Mutating a Minibinder Against a DUF6673 Protein

The target was a DUF6673 domain-containing protein from Ruthenibacterium, and the sequence used may represent a single domain of it.

Target sequence: MATIKVLDTELELDLLDADELEKVDAALQAVEGDAQQDPALSQADNMRKQVGAVRKAFDTIFGEGTGLRVMGEKNHLGVALTAFAQLTDAVQTQRAEFERSISSIKAKYSPNRAQRRAAAKK

Starting minibinder, 92 residues: SKEEKEKKLEKLLKKFVKELRKKEKKEELKEVVEEYKEKFEKVLGEDGSPYAKEIADAALGLVLEKIEEGASPEEIEERVIQAASIIFIFEP

Predicted starting complex, target first:
Amino acid sequence: MATIKVLDTELELDLLDADELEKVDAALQAVEGDAQQDPALSQADNMRKQVGAVRKAFDTIFGEGTGLRVMGEKNHLGVALTAFAQLTDAVQTQRAEFERSISSIKAKYSPNRAQRRAAAKK
Amino acid sequence: SKEEKEKKLEKLLKKFVKELRKKEKKEELKEVVEEYKEKFEKVLGEDGSPYAKEIADAALGLVLEKIEEGASPEEIEERVIQAASIIFIFEP
Repeated sequence: MATIKVLDTELELDLLDADELEKVDAALQAVEGDAQQDPALSQADNMRKQVGAVRKAFDTIFGEGTGLRVMGEKNHLGVALTAFAQLTDAVQTQRAEFERSISSIKAKYSPNRAQRRAAAKK
Repeated sequence: SKEEKEKKLEKLLKKFVKELRKKEKKEELKEVVEEYKEKFEKVLGEDGSPYAKEIADAALGLVLEKIEEGASPEEIEERVIQAASIIFIFEP
């Protein structure tokens, strides 16, 4: 549907395309698990894990190599967080444009943070 | 502990929303965001993590961006929810 911009890269994202919607839902869900801190890893390795989780999400949504193109080769957590925030903002913007029923959203997300956090972890 | 940190973050988030609701002027809203960036960074960095600032800045930058655009209070609170997701996904 629309061109989105993440860092300095323009990408095509159309959530009215069911295949793209499915990829986006899967990718964002996977980041929650993939980015989880592992106490057995060093701080640096956890940063690499978290950067890798974001890079993988871009590859899942837009195709292999996209995360590298958007974020580069450095395992820079600041770059990864900015890219992820811009991606999630773009996704939310397209979802808001659908004006999906607020009542259907209540089943998956609550006004309080604890219930919303639990739903996001699923 | 992680449970203790998450409870602190939850409390802080509720206070953040309450403080935003008290303000109407763009500059006042931005001051609240900047204040809470520091507060979130402090809680996120209790374990000595060097990237607490990056997490707080990225998350609350979404809120700051909406304030700069002149977004409605409802839109700003929607972005606070997105910011919370980033904080909880990436917390150290």

The site on the target was mostly helical. It included hydrophobic residues such as Val31, Ala35, Met47, Val54, Leu77, Leu81, Phe84 and Ala85, together with polar ones such as Gln37, Gln43, Gln50, Thr88, Asp89, Gln92 and Thr93. Nothing was measured at the bench: every structure and outcome described here came from computer prediction.

The starting binder met this site with its third and fourth helices and a loop. In the loop, Pro50 lay against target Gln43, while Tyr51 hydrogen-bonded to target Gln37 and touched Met47 and Leu77. On helix 3, Ala58 and Leu62 rested on target Leu81 and Ala85, respectively. Helix 4 presented Arg79, Gln82, Ile86, Ile89 and Phe90. Each design was made from, and compared with, the best one so far, called the template. All mutations were in the binder.

The first design combined p.Leu62Ala and p.Phe88Tyr and was a comparable predicted binder to the template. Shortening binder residue 62 removed its contact with target Ala85, while residue 88 made no steady contact as either aromatic. The binder shifted, its Ile89 leaving target Phe84, its Lys66 reaching target Asp89 and Thr93, and its Glu78 meeting target Gln92. These gains may have offset the lost packing. The template was retained.

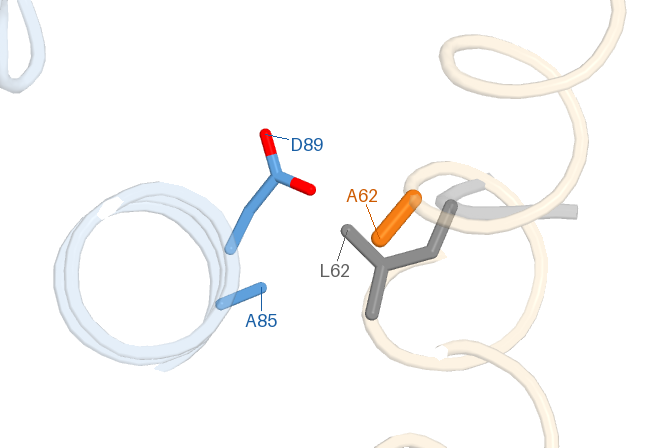
The p.Leu62Ala mutation near target Ala85 and Asp89, with the old side chain in gray, the new one in orange and target residues in blue. These views use one predicted model apiece and draw its polar contacts as dashes; a bond that most other predictions lack is treated as absent in the text.

With p.Glu6Arg and p.Pro92Gln, predicted binding was essentially unchanged, and neither was kept. Binder residue 6, on helix 1, had no steady target contact with either charge. The terminal residue 92 only grazed target Gln37 before and after, so although the pose shifted, the new amide found no firm partner.

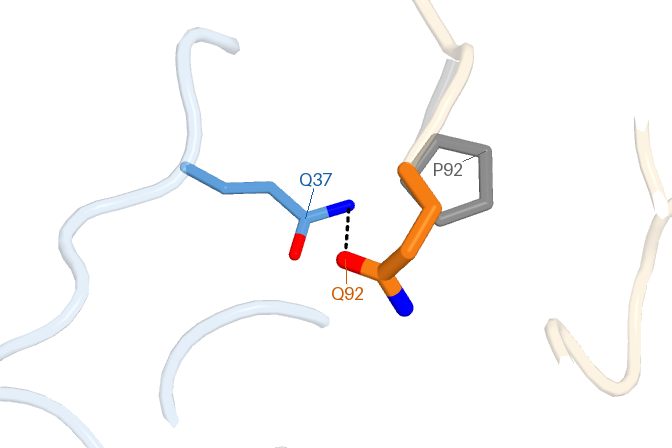
The p.Pro92Gln mutation beside target Gln37.

The design carrying p.Lys7Glu and p.Glu78Asp was neither a better nor a poorer predicted binder. Position 7 on helix 1 stayed out of the interface. On helix 4, the shorter aspartate gave up a marginal contact with target Gln92, and binder Ile89 picked up target Val31. The template stood.

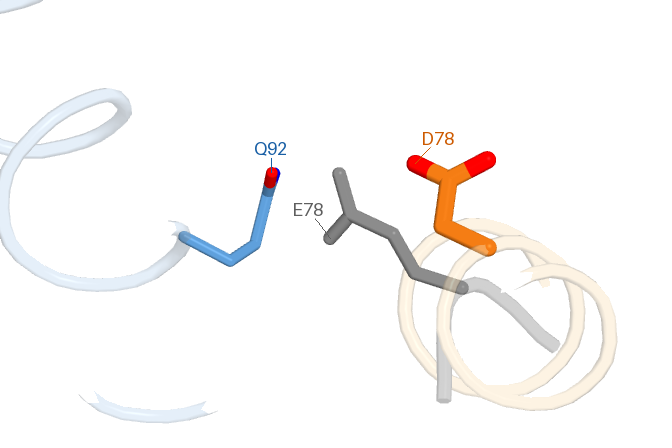
The p.Glu78Asp mutation near target Gln92.

Introducing p.Ile81Gln and p.Phe90Asn gave a poorer predicted binder, which was discarded. It could not be placed on the target with confidence. In the template, binder Ile81 had no steady target contact, but Phe90 filled a largely hydrophobic pocket formed by target Ala35, Gln50, Val54, Leu81 and Phe84. A small, polar asparagine would fill that space badly, making it the likelier cause, although the mutations were not separated.

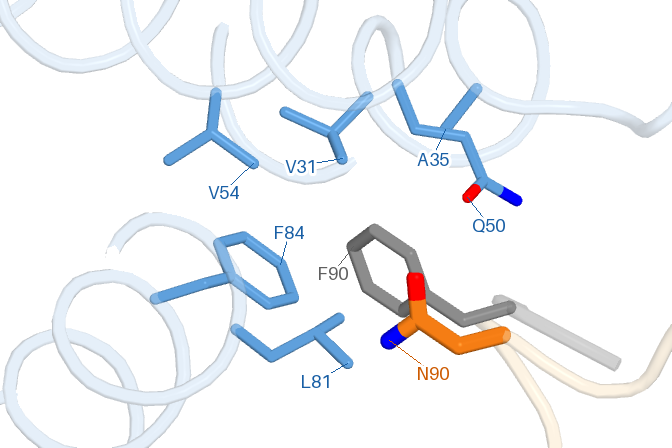
The p.Phe90Asn mutation among target Val31, Ala35, Gln50, Val54, Leu81 and Phe84.

Next came p.Lys7Ser and p.Gly48Gln, which left the prediction about level and were not adopted. Binder position 7 again made no steady contact. Gly48, in the binder loop, had only brushed target Gln43, and glutamine there formed nothing lasting, so little was lost or gained.

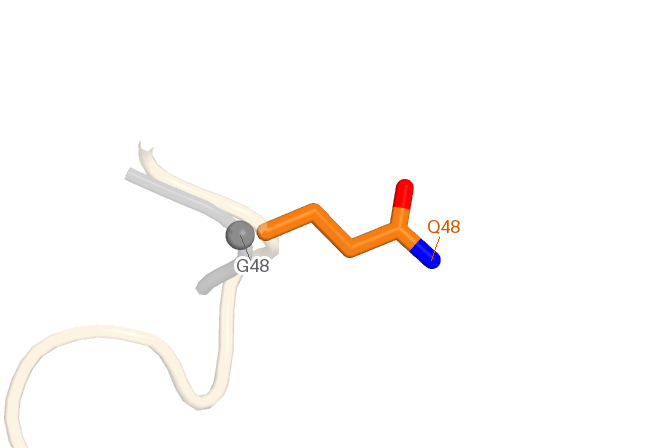
The p.Gly48Gln mutation, with no target residue near enough to draw.

The pair p.Leu13Val and p.Glu91Arg also produced an equivalent predicted binder. Binder residue 13 lay on helix 1, outside the interface, and residue 91 in the tail merely skimmed target Gln37 whichever charge it bore. A hydrogen bond appeared between the backbone of binder Phe90 and target Gln50 without a clear benefit, and the template remained.

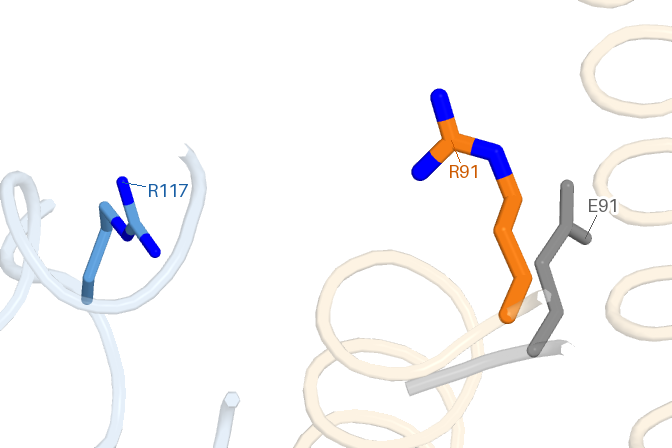
The p.Glu91Arg mutation near target Arg117.

A design with p.Leu62Phe and p.Phe90Tyr was a much poorer predicted binder and was rejected. No reliable binding arrangement emerged, so only the old contacts could guide interpretation. Binder Leu62 had lain on target Ala85, where a rigid ring might not fit. Tyrosine at 90 would bring a hydroxyl into the hydrophobic pocket, where it might be crowded or lack a partner. Either or both could have been responsible.

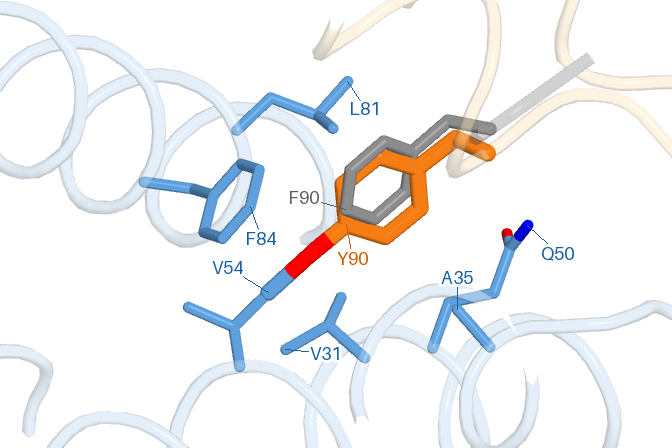
The p.Phe90Tyr mutation with target Val31, Ala35, Gln50, Val54, Leu81 and Phe84.

Combining p.Phe88Met with p.Phe90Glu made a far poorer predicted binder, also set aside. Its position on the target was again uncertain. Binder Phe88 had made no steady target contact, so suspicion fell mainly on residue 90. Burying a carboxylate beside target Val54, Leu81 and Phe84 would strip it of water without supplying an opposite charge.

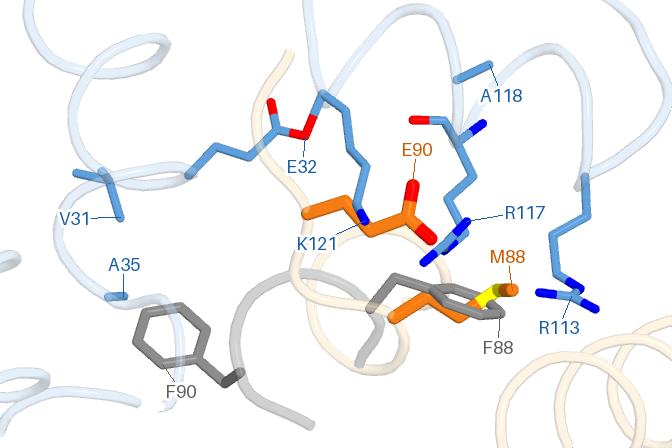
The p.Phe90Glu and p.Phe88Met mutations laid onto the template's pose, with target residues including Val31, Glu32, Ala35 and Arg117.

The single mutation p.Glu3Lys made no appreciable difference to predicted binding and was not retained. As at positions 6 and 7, reversing a charge on binder helix 1 involved a residue with no steady target contact.

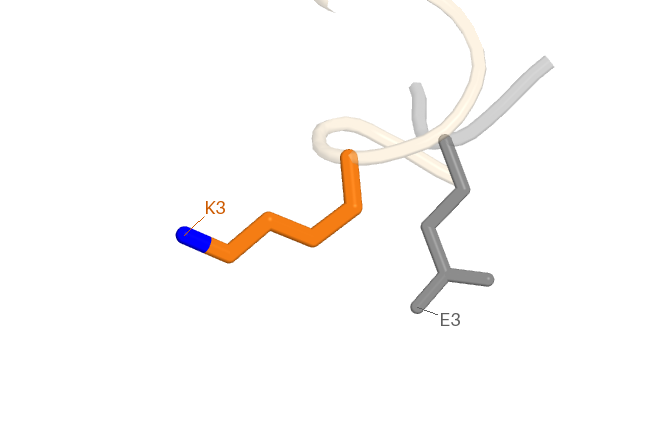
The p.Glu3Lys mutation, with no target residue within drawing range.

The design bearing p.Val17Leu and p.Gln82Met was a better predicted binder and became the template. Binder residue 17, on helix 1, remained outside the interface. On helix 4, Gln82 had hydrogen-bonded to the backbone of target Thr88 and leaned on Gln92; methionine gave up the bond and packed against both residues. Binder Leu62 and Lys66 also gained contacts with target Asp89, the latter a salt bridge, and Arg79 settled against target Gln92. A flexible, nonpolar side chain may have suited the carbon-rich parts of these polar residues, although a contribution from Leu17 could not be excluded.

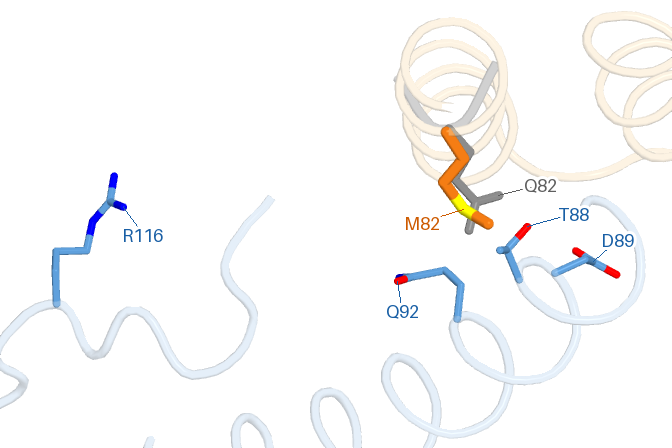
The p.Gln82Met mutation with target Thr88, Asp89, Gln92 and Arg116.

On this template, p.Glu54Gln yielded a similar predicted binder and was dropped. Binder Glu54, on helix 3, had lightly touched target Gly78 and Leu81, and glutamine kept only the faint contact with Leu81. The charge at this edge of the interface appeared to matter little.

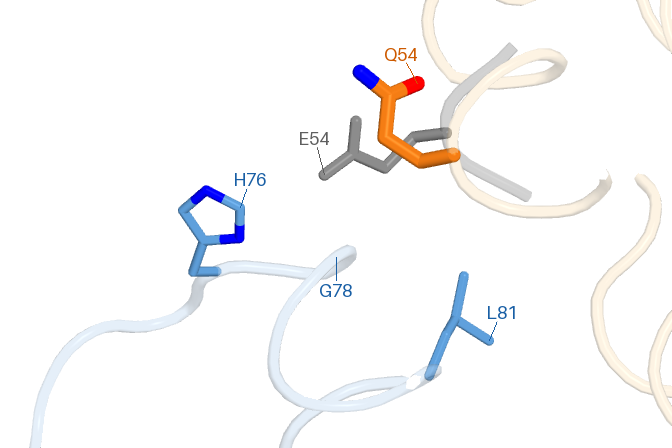
The p.Glu54Gln mutation near target His76, Gly78 and Leu81.

A better predicted binder resulted from p.Ala84Gly, which was carried forward. Neither residue at this position on binder helix 4 made steady target contact, though binder Glu78 gained a hydrogen bond to target Gln92. Glycine usually destabilizes a helix, and the contacts offered no direct explanation. Removing the methyl group may have let the helix settle differently.

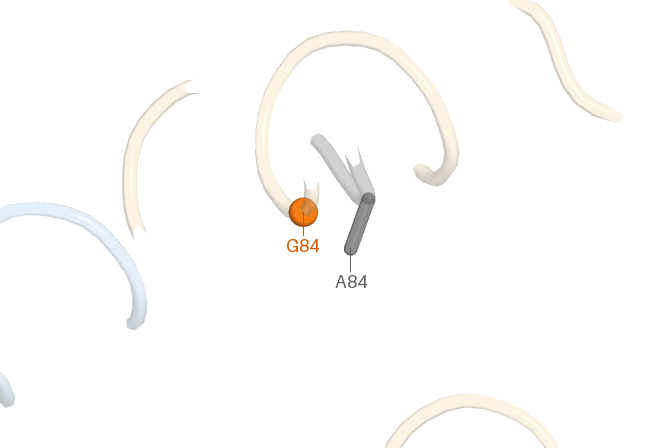
The p.Ala84Gly mutation, with no target residue close enough to show.

Adding p.Glu65Lys and p.Ile81Lys gave a better predicted binder, and both entered the template. On helix 3, binder Glu65 had lacked a steady contact, whereas Lys65 formed a salt bridge with target Asp89. Binder residue 81 still had no steady partner, and Glu78 traded its hydrogen bond to target Gln92 for packing. Replacing an acid with a base near the target aspartate was the plausible source of the gain, though it was not tested alone.

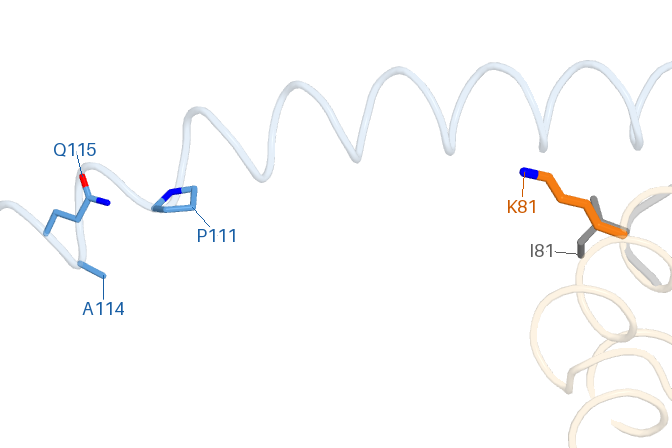
The p.Ile81Lys mutation near target Pro111, Ala114 and Gln115.

With p.Phe90Trp and p.Glu91Ser, the design was a poorer predicted binder and was not kept. Binder Trp90 still occupied the pocket, touching target Gln50, Val54, Leu81 and Phe84 and now reaching Val31. However, it lost target Ala35 and the backbone hydrogen bond to Gln50 that Phe90 made in this template. Ser91 lost only a slight touch on target Gln37. The larger ring probably sat less comfortably, suggesting that shape mattered as well as hydrophobicity.

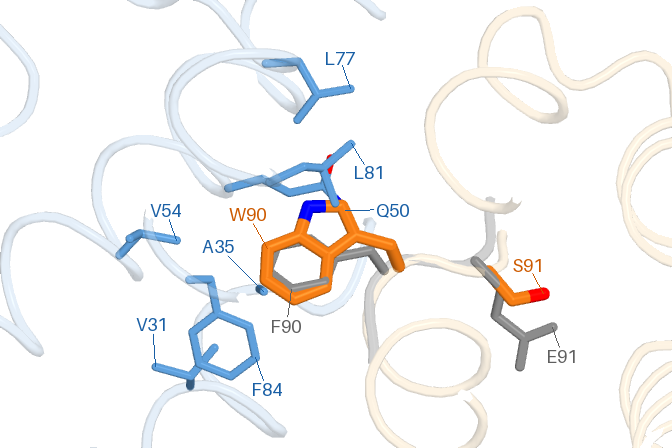
The p.Phe90Trp and p.Glu91Ser mutations with target Val31, Ala35, Gln50, Val54, Leu77, Leu81 and Phe84.

The mutations p.Leu62Pro and p.Glu78Asp together made a poorer predicted binder, leaving the template in place. Binder Leu62 had packed against target Ala85 and Asp89, but proline scarcely reached Ala85. Asp78 replaced packing on target Gln92 with a backbone hydrogen bond. Binder Arg79 lost target Asp89 and Gln92, and Pro50 lost target Gln43. New contacts from binder Lys66 to target Thr93, and from binder Glu75 to target Ala96 and Arg100, evidently did not compensate. Proline, lacking a backbone NH, may have distorted helix 3.

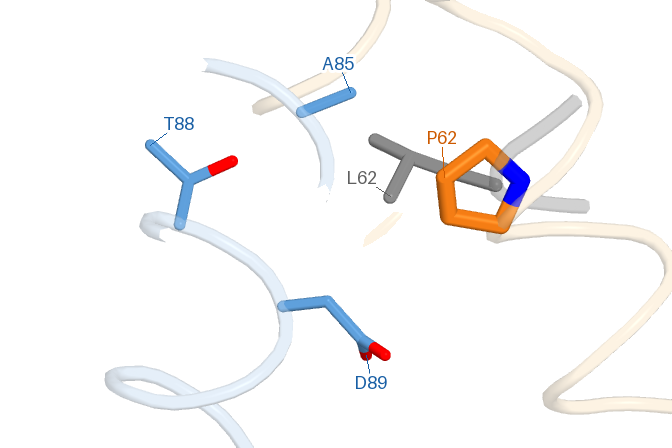
The p.Leu62Pro mutation beside target Ala85, Thr88 and Asp89.

Pairing p.Ser49Ala with p.Glu78Asp gave a poorer predicted binder, which was likewise discarded. Binder residue 49 had no steady target contact in either form, and Asp78 kept the packing on target Gln92 while adding a hydrogen bond. The contacts therefore did not explain the decline. Because Asp78 had been tolerated in an earlier template, the serine hydroxyl may have been supporting the binder loop, but this remained conjecture.

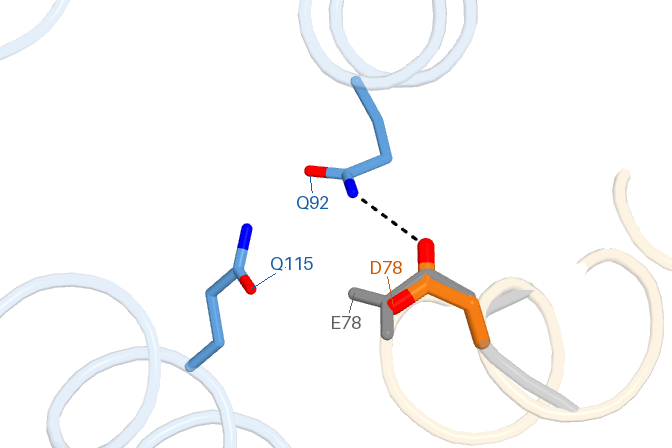
The p.Glu78Asp mutation with target Gln92 and Gln115.

Alone, p.Leu62Pro produced a much poorer predicted binder and was rejected. Proline again barely met target Ala85 and lost Asp89, while binder Arg79 lost its salt bridge to target Asp89 and its hydrogen bond to Thr93. Here the effect belonged to a single mutation. Since alanine had been tolerated at this position in an earlier design, backbone distortion seemed a likelier cause than reduced size. Why the penalty was smaller alongside Asp78 was unclear.

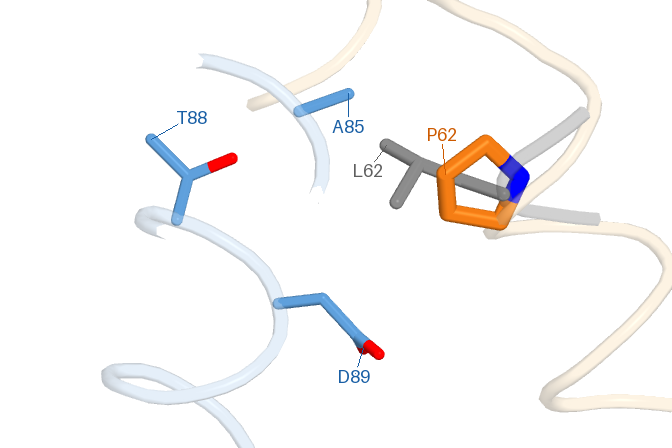
The p.Leu62Pro mutation on its own, with target Ala85, Thr88 and Asp89.

The best design overall carried p.Val17Leu, p.Glu65Lys, p.Ile81Lys, p.Gln82Met and p.Ala84Gly. It was a far better predicted binder than the starting protein, and its interface was modelled with confidence.

Final sequence: SKEEKEKKLEKLLKKFLKELRKKEKKEELKEVVEEYKEKFEKVLGEDGSPYAKEIADAALGLVLKKIEEGASPEEIEERVKMAGSIIFIFEP

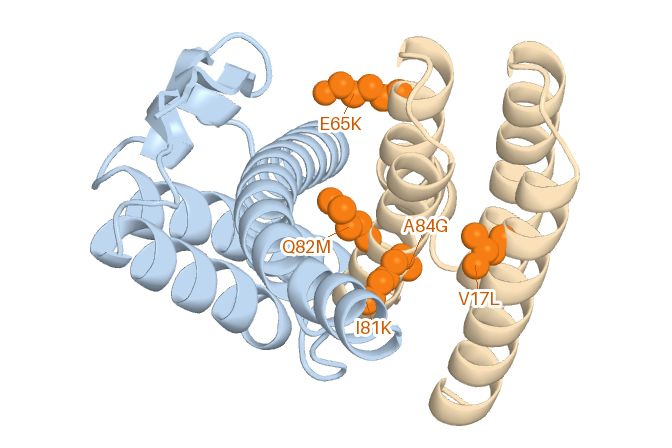
The final complex, with the target in pale blue, the binder in pale orange and side chains that differ from the start as orange spheres.

For this target, the predictions favored a hydrophobic anchor with polar support beside it. Phenylalanine at binder position 90 filled the pocket of target Ala35, Gln50, Val54, Leu81 and Phe84, flanked by binder Ile86 and Ile89. Binder Ala58 and Leu62 covered target Leu81 and Ala85, and loop residues Pro50 and Tyr51 extended the interface to target Gln37, Gln43, Met47 and Leu77. Of these binder residues, only Leu62 and Phe90 were varied. The favored designs placed positive side chains at binder positions 65, 66 and 79 around target Asp89, methionine at 82 against target Thr88 and Gln92, and glycine at 84 for less evident reasons.

The predictions argued against proline at binder position 62 and against replacing Phe90: designs with asparagine, glutamate, tyrosine or tryptophan there were all poorer predicted binders, though each carried a second mutation. Charge reversals on helix 1 and in the tail offered no predicted advantage.